Mutations in a nanobody directed at a Bacteroidota HMA domain-containing protein

The target was an HMA domain-containing protein from Bacteroidota.

Target sequence: MSHHVYKEEYVLVFRTNVKNKRHVKSISPLLDGHTSIIKWNIDLGDIDNVLRIEATQPECAPVIALLQQAGYACEELTD

Starting nanobody sequence: QVQLVESGGGLVQTGDSLRLSCAASGRTEIINIMGWFRQAPGKERELVAAIERDSGSTYYADFAKGRFTISRDNAKNMLYLRMSSLKPEDTAVYYCAAKRSGNEYYEDEFMKYWGQGTQVTVSS

Backbone model:
């Protein structure tokens, strides 16, 4: 594994209903455990509670499935 | 996936300064926020300071403001804590910690990776 040659290739952006600290705590193990996710952040001040993911793969469906498994709404923002 | 190793602790006197270092290795590209925590005997581990790796934005616990400075060197994967005007109350094991999320929650329960700790002892 080489962290020096690894580049962010994709930024994935989602609308969610992750609204507070407790919700962030509940999804953290799921996002932190996913090998295709590099970094993530949720803008809790945004009305859409935007989840931003830097990932090695372009597919949004696995991220949507992770949030849905935890009981949260998640849909791709294509802006 | 990430290893953190602290160094620079030791025995110092009240009023002294000390610089702690933390070397990060492994998949360091996944680190979004790093921080220093401390745990005195019989007390809960508490945040000292945190820094957002990309922006350099910092957060300090109240007891650290004006006395401690957190900084990082992303090229070397290093985190630093410069502590000045040390007091006996600062005696603790100091831990380096890191997390993958960018959310500004700095409690230890949000940190994913931890170092082994380095002892700082401040005598009167």

All structures and binding effects described here were predicted by a model, and experiments might show otherwise.

The first design put phenylalanine in place of Ile30 (numbered sequentially along the chain), a CDR1 residue that rested against target Ile38. With the starting nanobody as the baseline, this raised predicted affinity, and the design became the current lead. Phe30 kept the contact, and binder Glu29 also settled against Ile38. The larger ring may have covered this hydrophobic strand residue more fully.

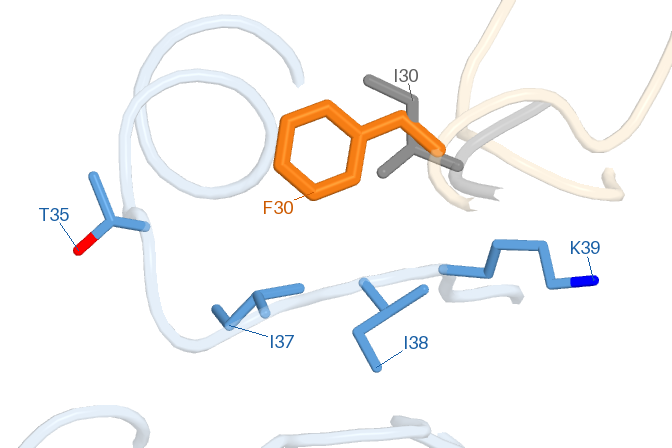
Phenylalanine in place of Ile30 near target Thr35, Ile37, Ile38 and Lys39, with the old side chain gray, the new one orange and target residues blue. In every panel, a dashed line is a polar contact in that particular model; the description keeps to bonds found in a majority of the models.

The second design combined proline in place of Glu29, which touched target Ile38, with methionine in place of Phe110, a CDR3 residue lying on the target helix at Lys21, Val24 and Lys25. Binding was expected to be far weaker than the current lead's, and both mutations were dropped. The nanobody could not be placed reliably on the target. Proline may have distorted CDR1, or flexible methionine may have been a poor substitute for a flat ring.

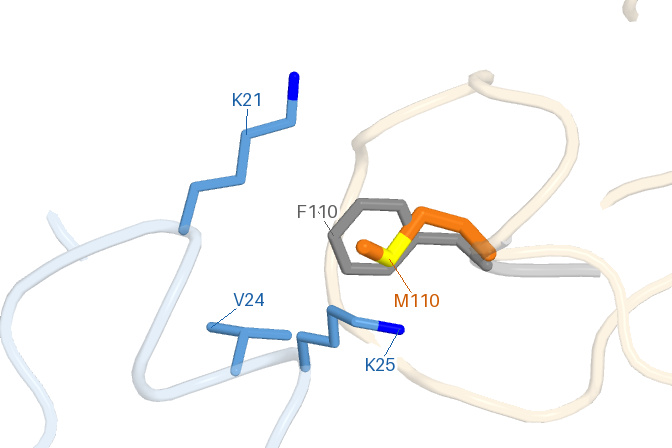
Methionine in place of Phe110, overlaid on the earlier design's pose, with target Lys21, Val24 and Lys25.

Next came glycine in place of Phe110, on that same helix, and alanine in place of Lys112, a CDR3 neighbor of target Asp32. This variant was predicted to bind far less avidly than the current lead and was set aside. No dependable binding geometry emerged. Both mutations removed side chains from the interface, so lost packing was a plausible cause, although their effects could not be separated.

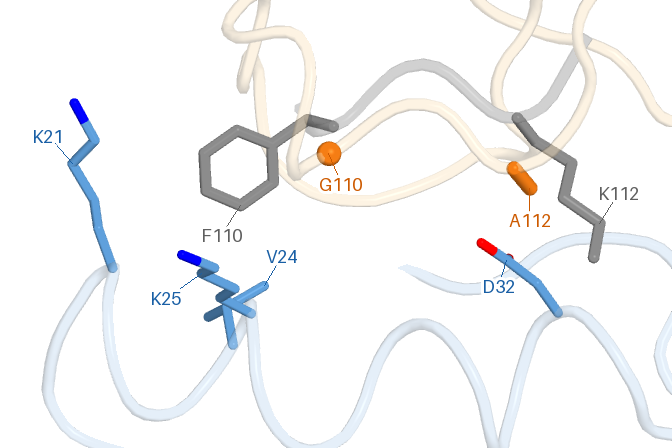
Glycine in place of Phe110 and alanine in place of Lys112, with target Lys21, Val24, Lys25 and Asp32.

The fourth design had lysine in place of Arg100 and arginine in place of Lys112. Both original CDR3 residues touched target Asp32, and Arg100 also hydrogen-bonded to the target backbone at Asp32, His34, Ile37 and Ile38. Judged against the current lead, the variant's modelled hold was much firmer, and both mutations were carried forward. Lys100 gave up the bond to Ile38, kept the others and gained a backbone-to-backbone hydrogen bond with target Trp40, while Arg112 stayed against Asp32. Lysine's compact charged tip may have fitted the end of the target helix better, although neither mutation was tested alone.

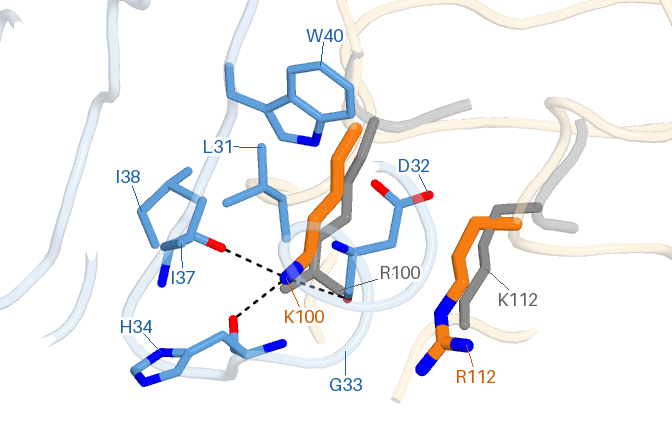
Lysine in place of Arg100 and arginine in place of Lys112, with target residues including Asp32, His34, Ile37, Ile38 and Trp40.

The binder then received lysine in place of Arg27, which grazed target Thr35 from CDR1, and aspartate in place of Glu107, which formed a salt bridge from CDR3 to target Lys21. The predicted outcome for binding was essentially no change, and the current lead stood. Lys27 made no lasting contact, while Asp107 preserved the salt bridge. Added packing of binder Phe30 and Lys100 against target Ile37, and of binder Tyr105 against target Leu44, brought no evident net benefit.

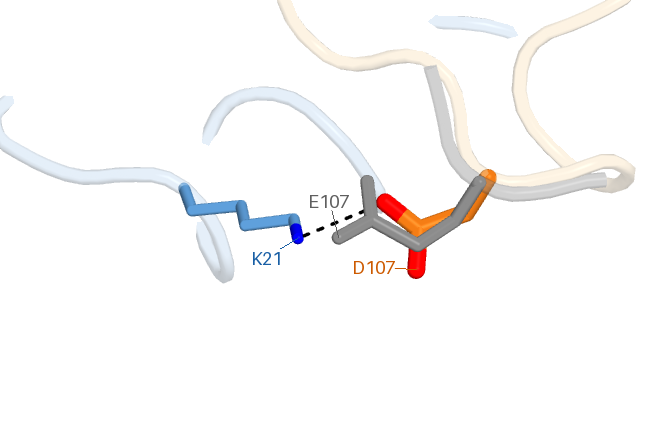
Aspartate in place of Glu107, with target Lys21.

The sixth design paired arginine in place of Ser101, a CDR3 residue lying against target Trp40, with aspartate in place of Phe110, which covered target Lys21, Val24 and Lys25. Relative to the current lead, the pair sharply lowered predicted affinity and was discarded. The model found no convincing arrangement of the complex. Arginine may have crowded Trp40, and aspartate, despite the nearby lysines, was probably ill suited to covering nonpolar Val24.

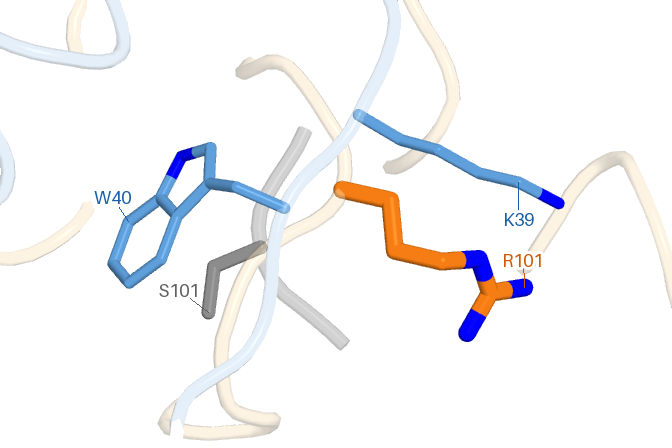
Arginine in place of Ser101, with target Lys39 and Trp40.

Aspartate in place of Glu107, the partner of target Lys21, was then examined alone. Binding was expected to be on par with the current lead's, and the design was not adopted. The salt bridge again persisted, suggesting that the flexible lysine could reach an acid of either length.

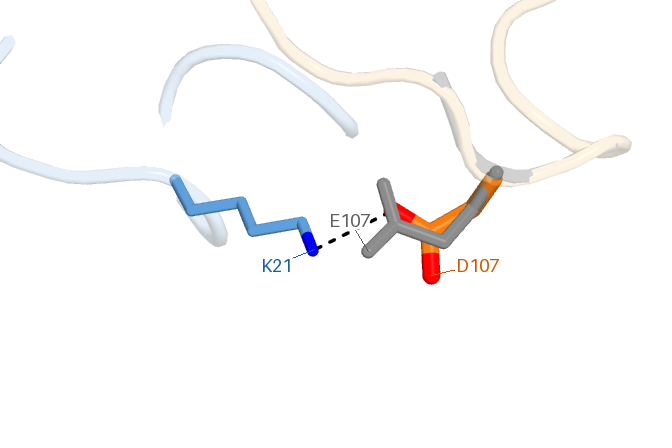
Aspartate in place of Glu107, shown beside target Lys21.

The eighth design placed arginine in place of Asn32, a CDR1 residue in contact with target Lys39. It was predicted to bind much less avidly than the current lead and was not kept. Arg32 still touched Lys39, so the contacts alone did not explain the loss. Bringing a long, positively charged side chain up to a lysine may have caused repulsion or crowding.

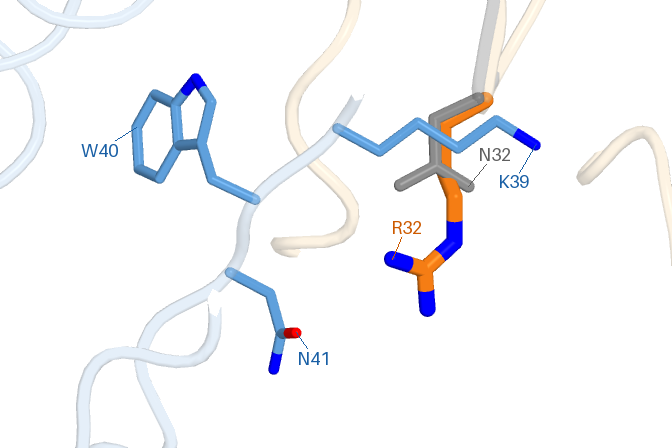
Arginine in place of binder Asn32, with target Lys39, Trp40 and Asn41.

Phenylalanine was next introduced in place of Gly102, a CDR3 residue whose backbone hydrogen-bonded to that of target Trp40. Compared with the current lead, the variant's computed hold was looser, and glycine was retained. Phe102 kept the bond and lay against target Lys39, Trp40 and Asn41. Binder Arg112 gained contact with target Pro29 and a salt bridge to Asp32, while binder Lys100 gained packing against target Ile37 but lost its backbone bond to Trp40. The ring may have disturbed the pairing of the backbones, at a cost that the added contacts did not repay.

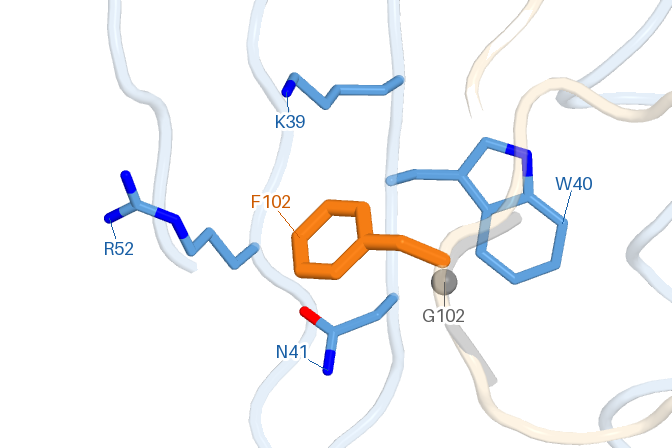
Phenylalanine in place of Gly102, with target Lys39, Trp40, Asn41 and Arg52.

The tenth design joined aspartate in place of Glu107, opposite target Lys21, to phenylalanine in place of Met111, a CDR3 residue with no persistent target contact. The predicted outcome was an improvement in binding, and this design became the current lead. Asp107 kept its salt bridge and Phe111 stayed off the interface, but binder Arg112 gained a salt bridge to target Asp32. Because Asp107 alone had been neutral, Phe111 probably made the difference, perhaps by steadying the loop around its neighbor Arg112.

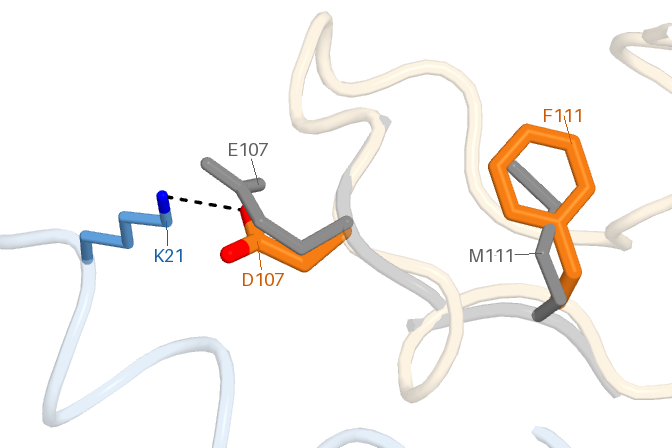
Aspartate in place of Glu107 and phenylalanine in place of Met111, with target Lys21.

The next design carried glutamate in place of Lys100 and alanine in place of Ser101. Lys100 had bonded to the target backbone at Asp32, His34, Ile37 and Trp40, and Ser101 had rested against Trp40. With the current lead as the baseline, the mutations greatly lowered predicted affinity and were rejected. The bound position could not be established. Glutamate was the likelier cause, since its side chain cannot donate hydrogen bonds to backbone carbonyls and would repel Asp32, but alanine may have contributed.

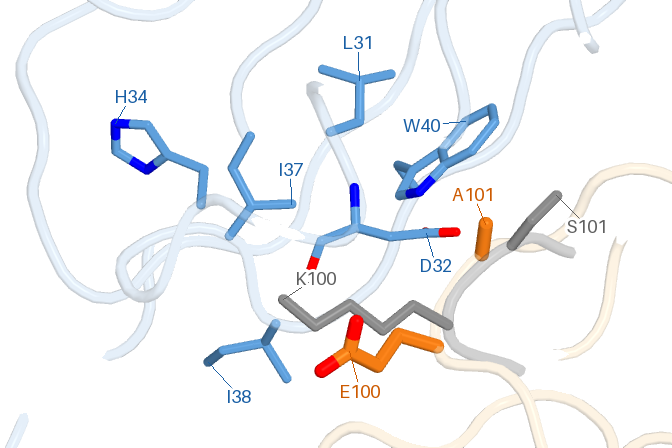
Glutamate in place of Lys100 and alanine in place of Ser101, overlaid on the earlier design's pose, with target residues including Asp32, His34, Ile37 and Trp40.

The twelfth design had arginine in place of Ser101, beside target Trp40, and threonine in place of Asn103, a CDR3 residue that touched target Asn41 and hydrogen-bonded to the backbone of Ile42. Binding was expected to be far weaker than the current lead's, and neither mutation was retained. Arg101 reached target Val24 as well as Trp40, and Thr103 touched Asn41 and bonded to it through its own backbone, but the Ileu42 bond was gone. Binder Phe30 and Tyr105 gained contacts with target Thr35 and Leu44, respectively. The missing bond or the bulk of arginine may have outweighed these additions.

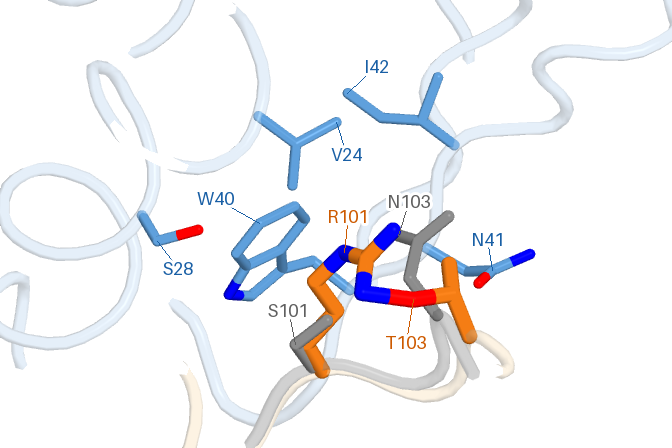
Arginine in place of Ser101 and threonine in place of Asn103, with target Val24, Ser28, Trp40, Asn41 and Ile42.

Valine in place of Ser101, against target Trp40, was then combined with arginine in place of Asp107, the salt-bridge partner of target Lys21. The variant was predicted to bind far less avidly than the current lead and went no further. Its contacts were too uncertain to interpret. Charge reversal probably turned attraction to Lys21 into repulsion, and branched valine may also have fitted poorly.

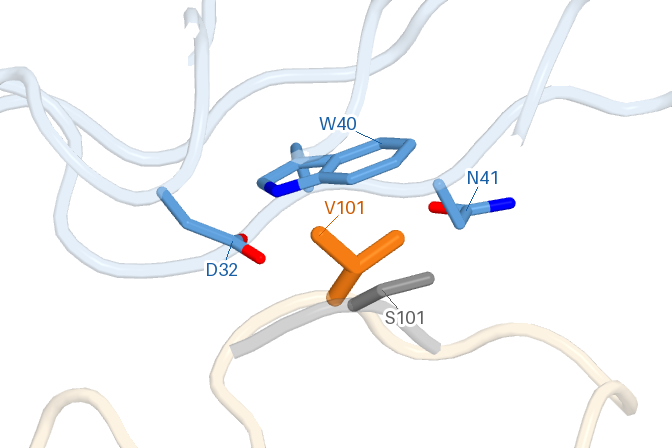
Valine in place of Ser101, overlaid on the earlier design's pose, with target Asp32, Trp40 and Asn41.

The fourteenth design used aspartate in place of Glu29, which touched target Ile38, and tryptophan in place of Phe110, on target Lys21, Val24 and Lys25. Its modelled hold was neither appreciably firmer nor looser than that of the current lead, which was retained. Trp110 kept the helix contacts and extended to target Ser28, and binder Lys100 gained packing against Ile38. Asp29 still touched Ile38 but lay near the like charge of target Glu9. Either both mutations were tolerated or their effects cancelled.

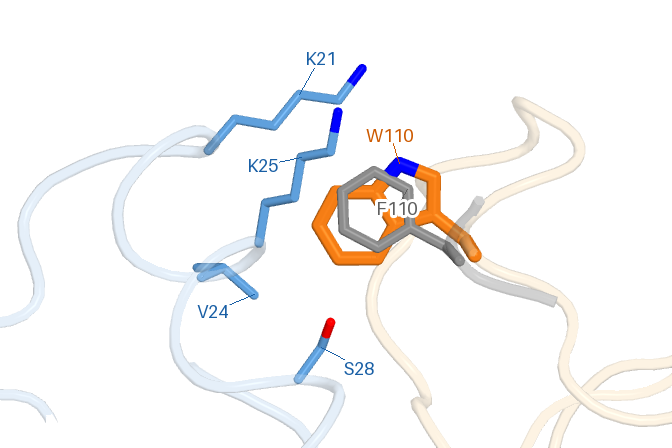
Tryptophan in place of Phe110, with target Lys21, Val24, Lys25 and Ser28.

The binder next received tryptophan in place of Arg53, a CDR2 residue without a stable target contact, and phenylalanine in place of Tyr105, which lay against target Lys21 and Val24 from CDR3. The result was a predicted improvement in binding, and both mutations entered the current lead. Trp53 likewise did not engage the target, whereas Phe105 kept the tyrosine's contacts and added target Leu44. The backbone of binder Ile31 gained a hydrogen bond to target Lys39, and binder Lys100 packed against target Ile38. Losing the hydroxyl may have seated the ring better in a nonpolar patch, although an indirect effect of Trp53 could not be excluded.

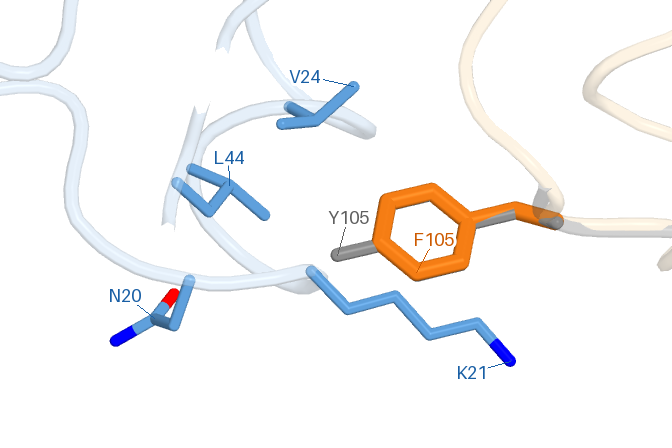
Phenylalanine in place of Tyr105, with target Asn20, Lys21, Val24 and Leu44.

The sixteenth design combined arginine in place of Ser101, next to target Trp40, with glycine in place of Phe110, over target Lys21, Val24 and Lys25. Against the current lead, this lowered predicted affinity steeply, and the design was discarded. No well-defined complex was obtained. Crowding at the target strand, lost packing on the helix or both could have been responsible.

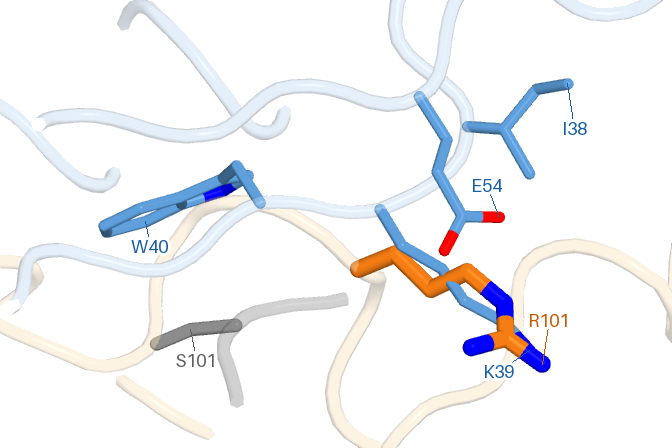
Arginine in place of Ser101, overlaid on the earlier design's pose, with target Ile38, Lys39, Trp40 and Glu54.

Isoleucine in place of Phe30 restored the starting residue opposite target Ile38. Binding was expected to be about level with the current lead's, and Phe30 was kept. Ile30 maintained the contact, binder Arg27 gained a hydrogen bond to the backbone of target Thr35, and binder Lys100 gained packing against target Ile37. These adjustments may have compensated, or the ring's earlier advantage may have depended on the surrounding sequence.

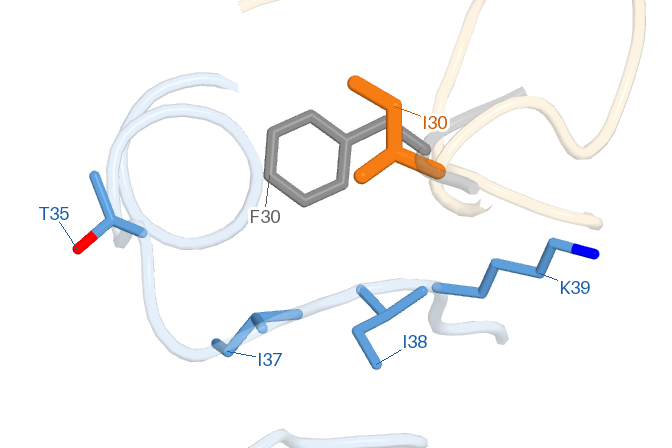
Isoleucine in place of Phe30, with target Thr35, Ile37, Ile38 and Lys39.

The best design overall was the fifteenth, which differed from the start by Phe30, Trp53, Lys100, Phe105, Asp107, Phe111 and Arg112. Its interface was modelled with confidence, and it was predicted to bind far better than the starting nanobody.

Final sequence: QVQLVESGGGLVQTGDSLRLSCAASGRTEFINIMGWFRQAPGKERELVAAIEWDSGSTYYADFAKGRFTISRDNAKNMLYLRMSSLKPEDTAVYYCAAKKSGNEFYDDEFFRYWGQGTQVTVSS

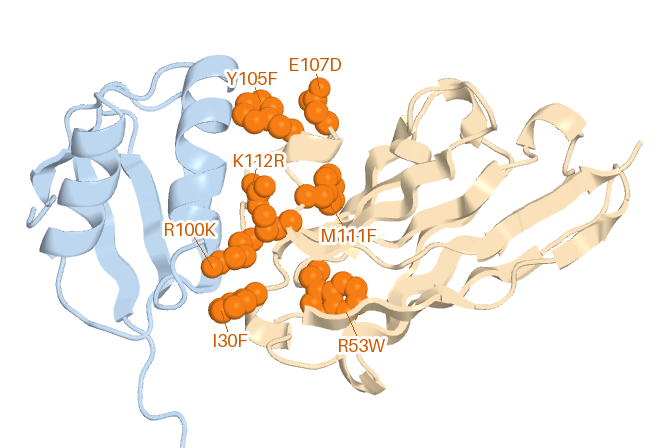
The whole final complex, with the target pale blue, the binder pale orange and side chains that differ from the start as orange spheres.

Overall, the predictions favored a binder whose CDR3 paired with the target strand around Trp40 while covering the adjacent helix. Along the strand, they favored lysine at binder position 100 to bond with the target backbone, followed by small Ser101 and Gly102, and by Asn103 reaching target Ile42. On the helix, they favored phenylalanine at 105 and an aromatic ring at 110 around target Val24, an acid of either length at 107 for target Lys21, and arginine at 112 for target Asp32. Binder Glu109, never varied, formed a salt bridge with target Lys25. Phenylalanine or isoleucine at 30 served to cover target Ile38, and phenylalanine at 111 appeared to help indirectly.

The predictions disfavored arginine at binder position 32 and a bulky ring at 102, even though the ring added contacts. Designs that reversed the charge at 100 or 107, replaced Ser101 or Asn103, or removed the ring at 110 also fared far worse, although each carried a second mutation that may have shared responsibility.